# Side-chain replacements in a minibinder against single-stranded DNA-binding protein

The target was single-stranded DNA-binding protein from Acidobacteriota.

Target sequence: MAKSVNKVILVGNVGQDPEVKYTPSGVPVARVSLATNERFKDGNDQWQDRTEWHSIVAWQRLAEIVGEYVRKGTKLYIEGKLQTTSWQDRQSGEKKYRTEIVARDLVLLGSRENGQNAAAQAAGHGSDTEPAPAVVDDDIPF

Starting binder sequence: GVEDFSGFTLSELREAYRRAMEELREAGGDEAARKRVMAALDRIIAAAAKLDDSDEVDELMSNIYFVLEEEYLQ

Structure prediction before any mutation:
């Protein structure tokens, strides 16, 4: 039986300063709104821009890194997976769904933060390297 | 008593989550029952956070967090 793949890879800019929240027992979580832009020609030979907004969730150590280093406008490289959560809305009683990207790794790219190289300080699951081209992902078998 | 999920396996935490969600549905508008369930969910996510990282742990934590967020993190 073939393996499934659930992998998201994005490079984009943060749309708003992230907030780090804590559960009552102290588990940190951060949400990041990340914009990616595409350009294409329409039927009138005119370039159009399309912005896609991505909701990214970071837990624990990644959440703390987000809170410390990530601001509106920060350029990020993200590796993660799609996850859909369902719940029953308290007020309407309807079943609701939300799809988010759970971050496994992140790298700060091209930051203007006080001239510091924040990318060298980014930590993720097993990634300490600079944002090398994502060439490695092209070579990963599934 | 106070529920302490320390030492629970992922399978045990998933079962605890399932029971908590059933209790939440049964609670309806009973605010005291809802608060007790939310406290249990918070302890479950805290225990899950201590497990080795995996897709299954992330899924459980996200499911619980969303419920907690709707109830009191917003």
């Amino acid at each position: 039986m073939a393996k499934s793949v659930n992998k998201v890879i994005l490079v984009g800019n943060v749309g708003q300063d992230p907030e780090v929240k804590y559960t009552p027992s102290g588990v940190p979580v951060a949400r990041v709104s990340l914009a990616t832009n595409e350009r294409f020609k329409d039927g009138n030979d005119q370039w159009q821009d399309r912005t896609e907004w991505h909701s990214i969730v970071a837990w624990q150590r990644l959440a703390e890194i987000v809170g410390e280093y990530v601001r509106k406008g920060t350029k990020l490289y993200i590796e993660g997976k799609l996850q859909t959560t369902s719940w029953q809305d308290r007020q309407s009683g309807e079943k609701k769904y939300r799809t988010e990207i759970v971050a496994r790794d992140l790298v700060l790219l091209g930051s203007r933060e006080n001239g510091q190289n924040a990318a060298a300080q980014a930590a993720g699951h097993g990634s300490d390297t600079e944002p090398a081209p994502a060439v490695v992902d092209d070579d990963i078998p599934f | 008593g106070v529920e302490d999920f320390s030492g629970f396996t992922l399978s045990e935490l998933r079962e605890a989550y399932r029971r908590a969600m059933e209790e939440l549905r049964e609670a309806g508008g009973d605010e005291a029952a809802r608060k007790r369930v939310m406290a249990a969910l918070d302890r479950i996510i805290a225990a899950a956070a201590k497990l080795d990282d995996s897709d299954e742990v992330d899924e459980l934590m996200s499911n619980i967090y969303f419920v907690l967020e709707e109830e009191y993190l917003q």

All structures and outcomes reported here were computed rather than measured.

## D42L

Owing to D42L, the predicted complex weakened greatly relative to the starting design, which remained the reference. In binder helix 2, Asp42 had hydrogen-bonded to target Thr23 and Ser25 and rested against Pro24. Leucine cannot form those side-chain bonds, and the mutant could not be placed reliably.

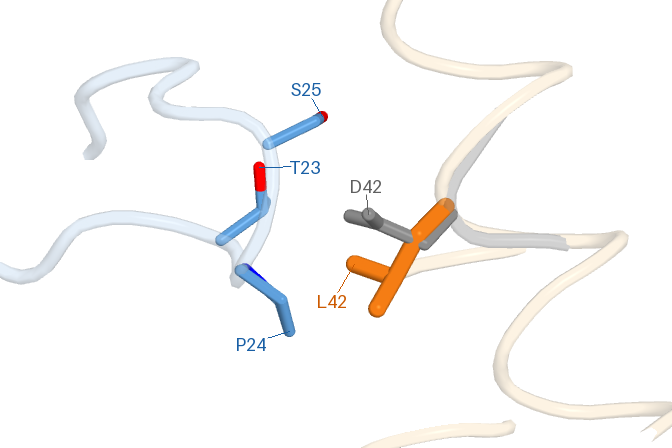
D42L overlaid on the reference pose near target Thr23, Pro24 and Ser25, with the old side chain gray, the new one orange and target residues blue. The close-ups each come from a single predicted structure, whose polar contacts are dashed; the text follows the consensus of the predictions, so the two can differ.

## A49E

On this prediction, A49E made binding weaker. In helix 2, glutamate kept alanine's contact with target Val27 but packed against Gln60 instead of bonding to it through the backbone. Binder Ile45 and Ser62 also lost contacts, suggesting that the larger side chain shifted the fit.

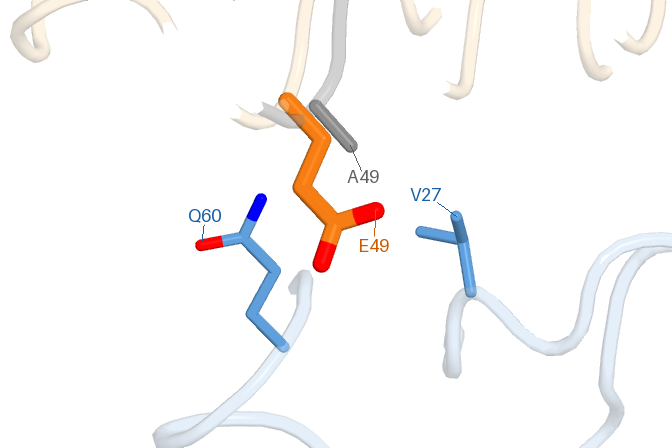
A49E beside target Val27 and Gln60.

## S62N

With S62N, predicted binding improved, and the mutant became the reference. In helix 3, serine's hydrogen bond to target Gln83 gave way to packing against Trp59. Binder Asn63 took over bonding to Gln83, although Asp42 lost its bond to target Thr23. Asparagine probably filled the site better while remaining polar.

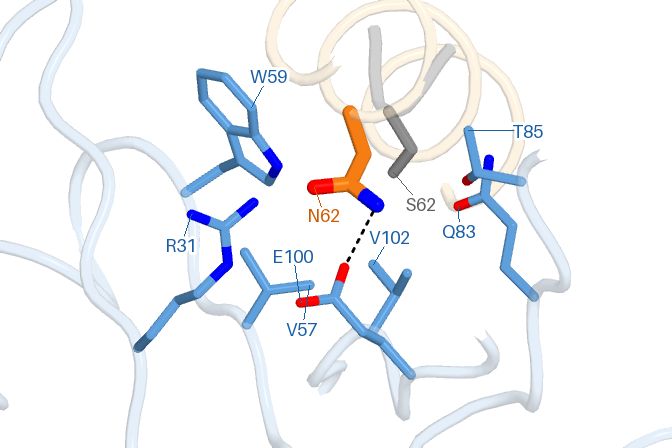
S62N among target residues including Trp59, Gln83 and Glu100.

## Y65R/E71Q

Y65R/E71Q, both in helix 3, neither helped nor hurt modelled binding and was not retained. Tyr65 had lain against target Thr23, Val29, Arg31 and Trp59. Arginine kept the Val29 and Trp59 contacts and formed a salt bridge with Glu100, perhaps offsetting repulsion from Arg31. Binder Gln71 lost glutamate's salt bridge to target Arg90.

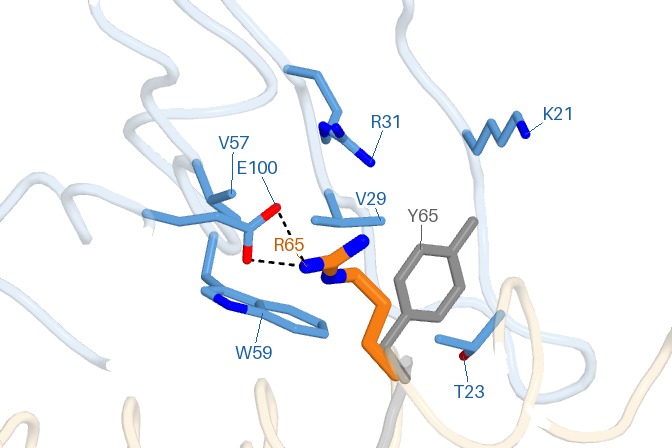
Y65R near target Val29, Arg31, Trp59 and Glu100.

## Y65H/E71Y

Y65H/E71Y in the binder sharply weakened predicted binding. Histidine touched target Val29 and Trp59 and hydrogen-bonded to Arg31, but no longer packed against Arg31 or Thr23. Binder Tyr71 found no lasting partner in place of target Arg90. The smaller ring at 65 may have covered the surface poorly, but neither replacement was tested alone.

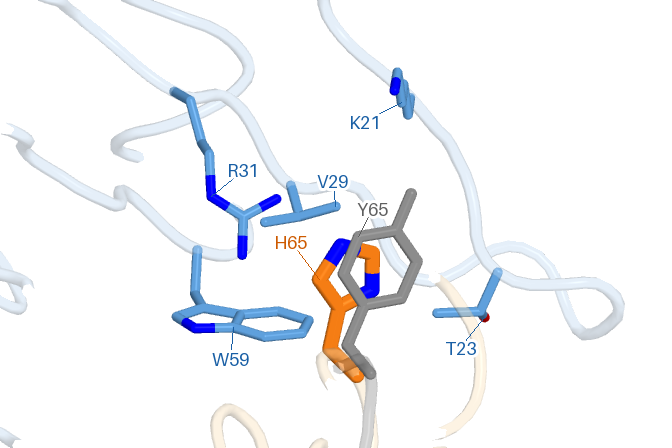
Y65H near target Thr23, Val29, Arg31 and Trp59.

## M61W

For M61W, binding was expected to fall steeply. Met61, in helix 3, had rested on target Trp59 and Gln60, whereas the mutant had no dependable binding geometry. A rigid indole was probably too bulky for a space that suited flexible methionine.

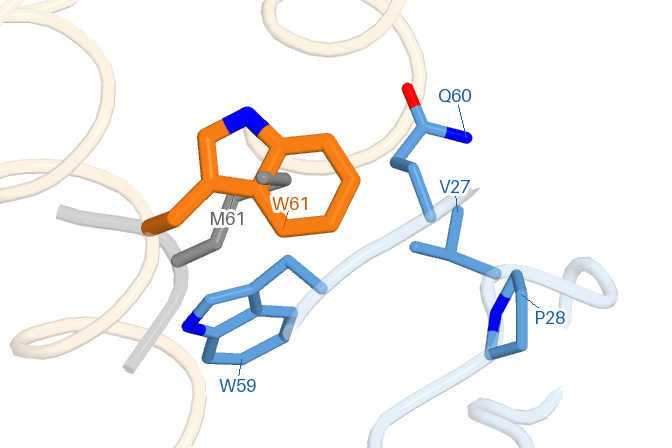
M61W beside target Trp59 and Gln60.

## F66E

Owing to F66E, the modelled complex weakened severely, and its arrangement became uncertain. Phe66, in helix 3, had contacted target Thr85, Trp87, Arg98 and Glu100. Placing a carboxylate near Glu100 may have cost more than any attraction to Arg98 repaid.

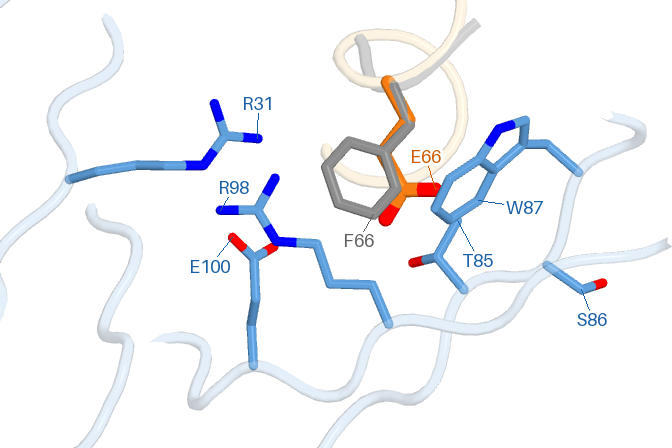
F66E overlaid on the reference pose near target Thr85, Trp87, Arg98 and Glu100.

## D42I

On this prediction, D42I made binding far weaker, again without a credible placement. Like leucine, isoleucine could not reproduce aspartate's hydrogen bonds to the side chain and backbone of target Ser25, suggesting that this loop needed a polar partner.

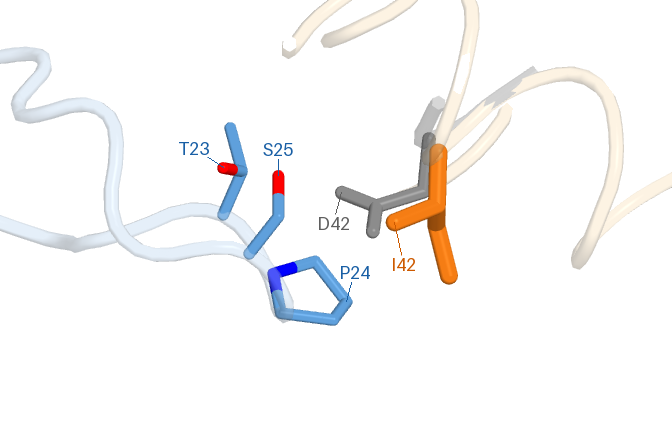
D42I overlaid on the reference pose near target Thr23, Pro24 and Ser25.

## Y65F

With Y65F, computed binding improved, giving a new reference. Phenylalanine preserved the packing against target Thr23, Val29, Arg31 and Trp59 and also reached Lys21. Tyrosine's hydroxyl had made no hydrogen bond to the target, so removing it plausibly let the ring settle more closely.

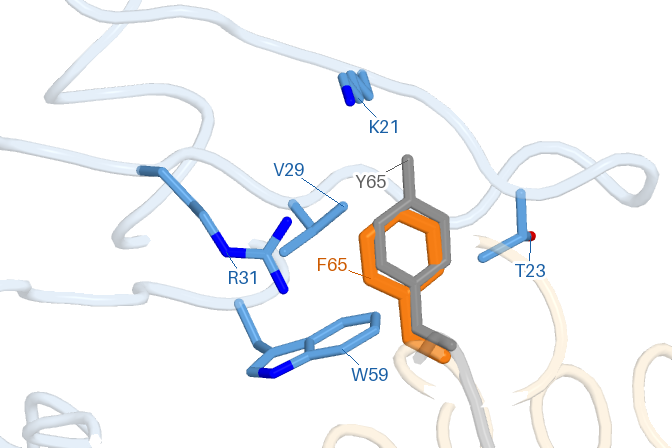
Y65F against target Lys21, Thr23, Val29, Arg31 and Trp59.

## A46V

A46V, in helix 2, hurt predicted binding. Alanine and valine both only grazed target Ser25 and Val27, and binder Ser54 even gained a backbone hydrogen bond to target Arg104. The contacts did not explain the decline.

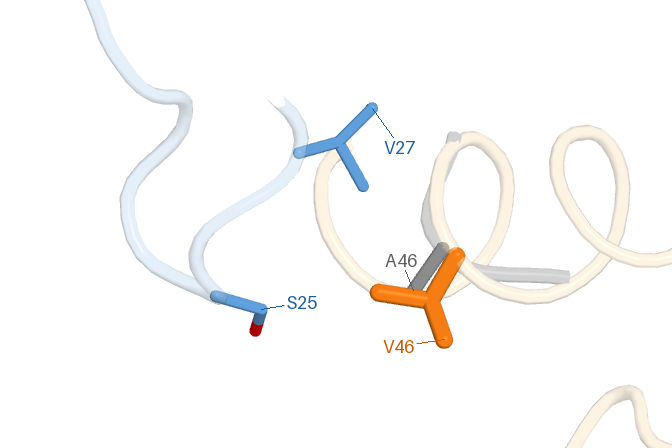
A46V near target Ser25 and Val27.

## F66N

F66N strengthened modelled binding and was carried forward. Like phenylalanine, asparagine packed against target Thr85 and Trp87, but it added hydrogen bonds to Arg31, Thr85 and Arg98. Elsewhere, binder Ser54, Glu59 and Asn62 gained polar links to target Arg104, Lys81 and Gln83, respectively. A small neutral amide apparently suited this site of mixed charges better than either a ring or glutamate.

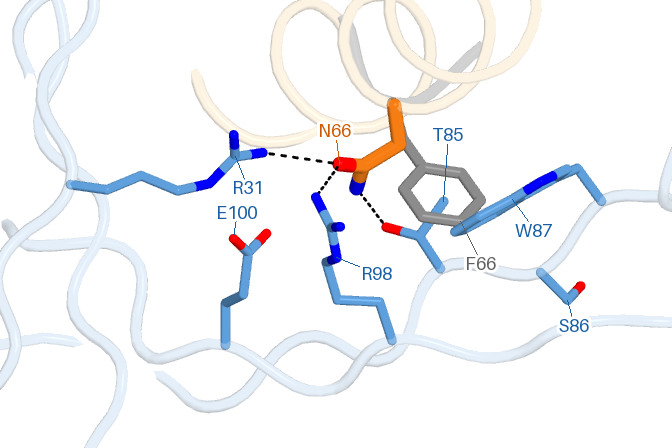
F66N among target Arg31, Thr85, Trp87 and Arg98.

## S54D

For S54D, binding was expected to hold, and the reference stood. This loop position lost its backbone hydrogen bond to target Arg104, as did neighbouring binder Asp55 its salt bridge. The added charge only brushed Arg104 and brought no evident benefit.

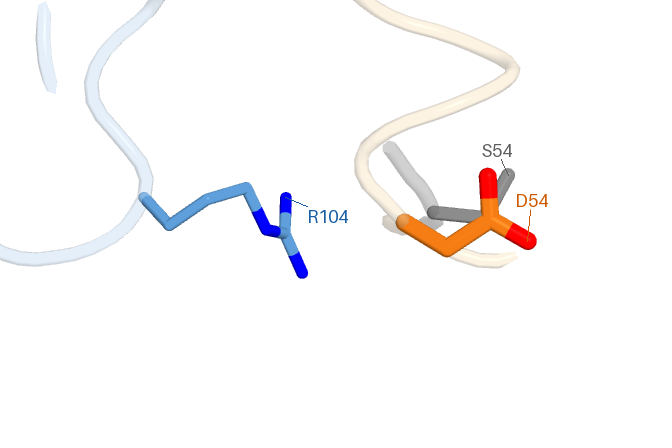
S54D near target Arg104.

## D42K

Owing to D42K, the predicted complex weakened greatly. Lysine touched target Pro24 but made no bonds to Ser25, and binder Ile45 lost contact with target Val27. Polarity alone thus seemed insufficient, since a long cation could not substitute for a short hydrogen-bond acceptor.

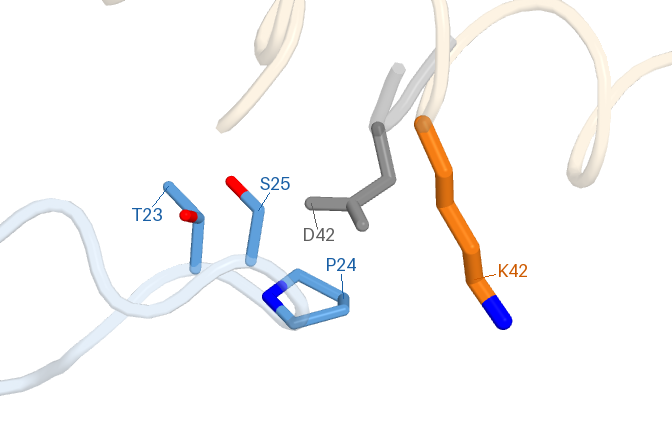
D42K near target Thr23, Pro24 and Ser25.

## D42H/I45L

On this prediction, D42H/I45L made binding weaker. His42 retained only the contact with target Pro24, while Leu45, also in helix 2, kept isoleucine's packing on target Thr23 and Val27 and added Trp59. Loss of the Ser25 bonds would fit the other mutants at 42, although the two effects were not separated.

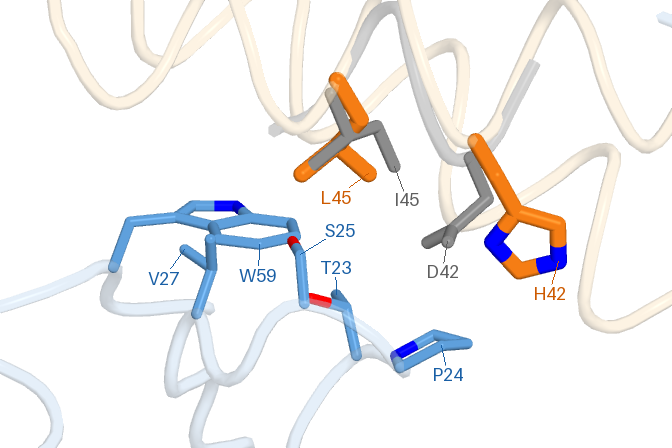
D42H/I45L near target Thr23, Pro24, Ser25, Val27 and Trp59.

## E71N

With E71N, computed binding held steady, and the reference was kept. Asparagine lost both the packing and the salt bridge with target Arg90, implying that this pairing at the end of helix 3 contributed little.

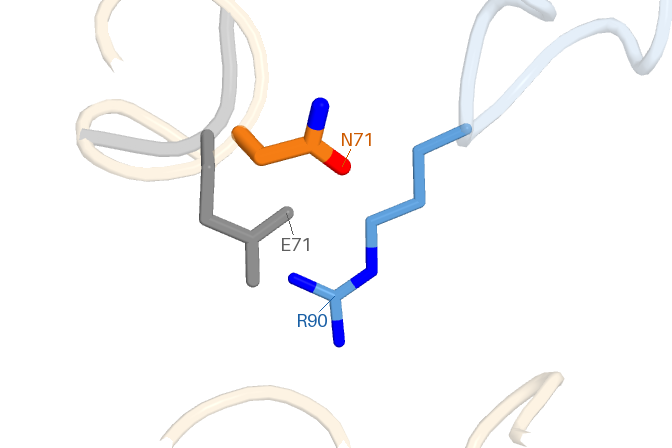
E71N near target Arg90.

## N63R/E70A

N63R/E70A, both in helix 3, helped predicted binding and became the reference. Arg63 packed against target Thr85, replacing asparagine's hydrogen bonds to Gln83 and Thr85. Ala70 stayed against target Trp87, shedding both a salt bridge to Lys96 and an unfavorable approach to Asp89. Relief of that repulsion may have contributed, but the gain could not be assigned to either replacement.

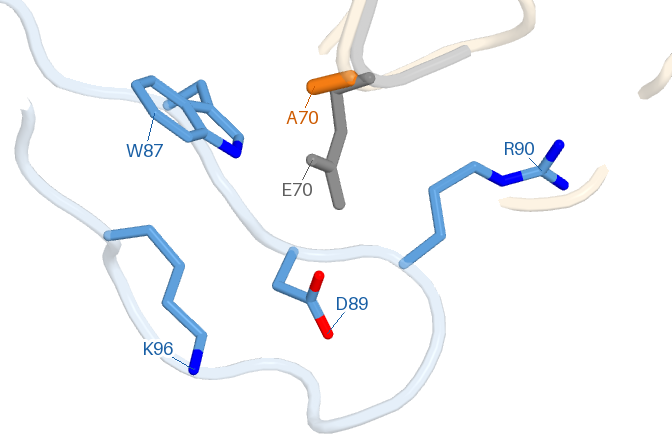
E70A near target Trp87, Asp89 and Lys96.

## N62W/R63L

N62W/R63L markedly weakened modelled binding. Asn62 had hydrogen-bonded to target Trp59, Gln83 and Glu100; tryptophan packed more widely but kept only the Glu100 bond. Binder Leu63 scarcely reached target Thr85, on which arginine had rested. Crowding and lost polar contacts were both plausible causes, and neither replacement was isolated.

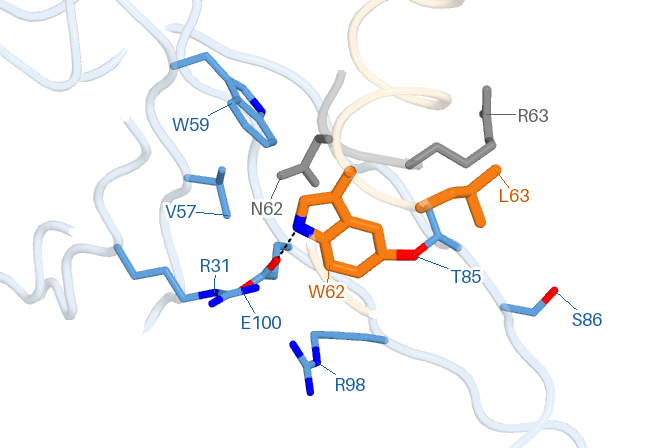
N62W/R63L near target Val57, Trp59, Thr85, Arg98 and Glu100.

## V2P/A46G

For V2P/A46G, binding was expected to stay level, and the pair was not adopted. Binder loop position 2 made no lasting target contact with either residue. Gly46, like alanine, only skimmed target Ser25 and Val27, and binder Ala49 lost its backbone bond to target Gln60 without apparent cost.

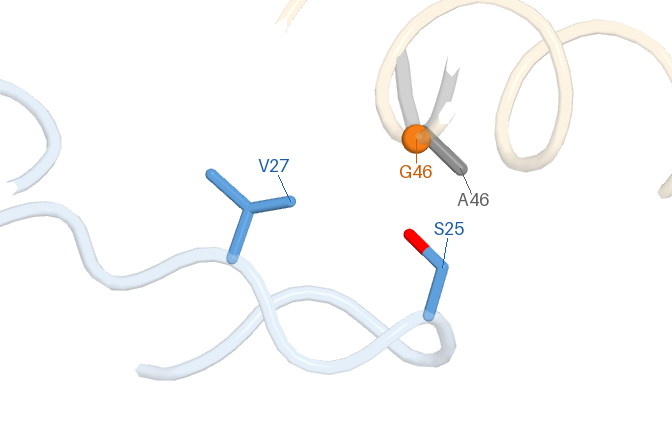
A46G near target Ser25 and Val27.

## E71L

With E71L, the predicted complex stayed about as stable as before, leaving the reference unchanged. Leucine gave up the salt bridge to target Arg90 and found no new partner, again suggesting that the bridge was dispensable.

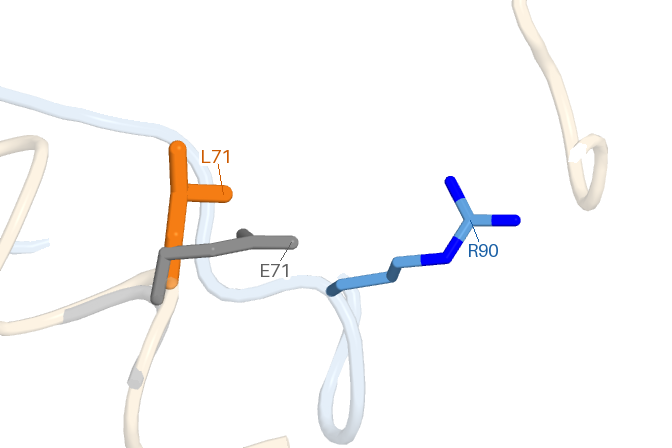
E71L near target Arg90.

## The final design and the target's preferences

The best design carried S62N/N63R/Y65F/F66N/E70A. Its interface was modelled with confidence, and its predicted binding far exceeded that of the starting design.

Final binder sequence: GVEDFSGFTLSELREAYRRAMEELREAGGDEAARKRVMAALDRIIAAAAKLDDSDEVDELMNRIFNVLEAEYLQ

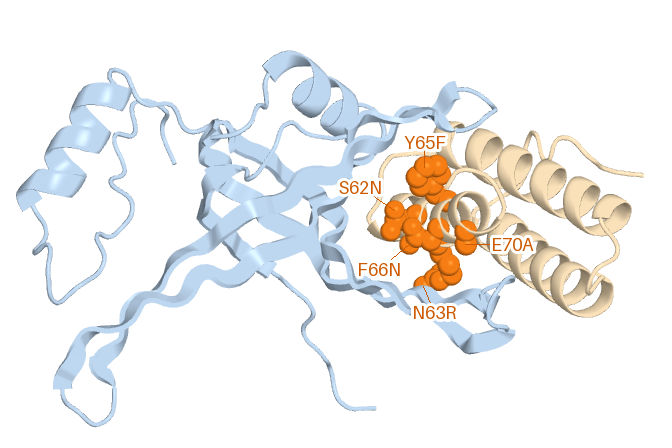
The final complex, with the target pale blue, the binder pale orange and side chains that differ from the start as orange spheres.

The predictions favored a binder anchored by Asp42 at the target's Pro24–Ser25 loop, with helix 3 laid across the neighbouring strands. Along that helix, they favored flexible methionine at 61 against target Trp59 and Gln60, and phenylalanine at 65 over target Thr23, Val29, Arg31 and Trp59. Small neutral amides at 62 and 66 suited the polar surface formed by target Arg31, Gln83, Thr85, Arg98 and Glu100. Arginine at 63 and alanine at 70 were favored as a pair.

Binder Asp53, Asp55, Asp58, Glu59 and Glu69 formed salt bridges with the target's basic residues, but their importance was not tested directly. Positions 54 and 71 tolerated the single replacements tried. The predictions argued against hydrophobic or basic residues at 42, larger side chains at 46 and 49, tryptophan at 61 and glutamate at 66, and against the pairs Y65H/E71Y and N62W/R63L.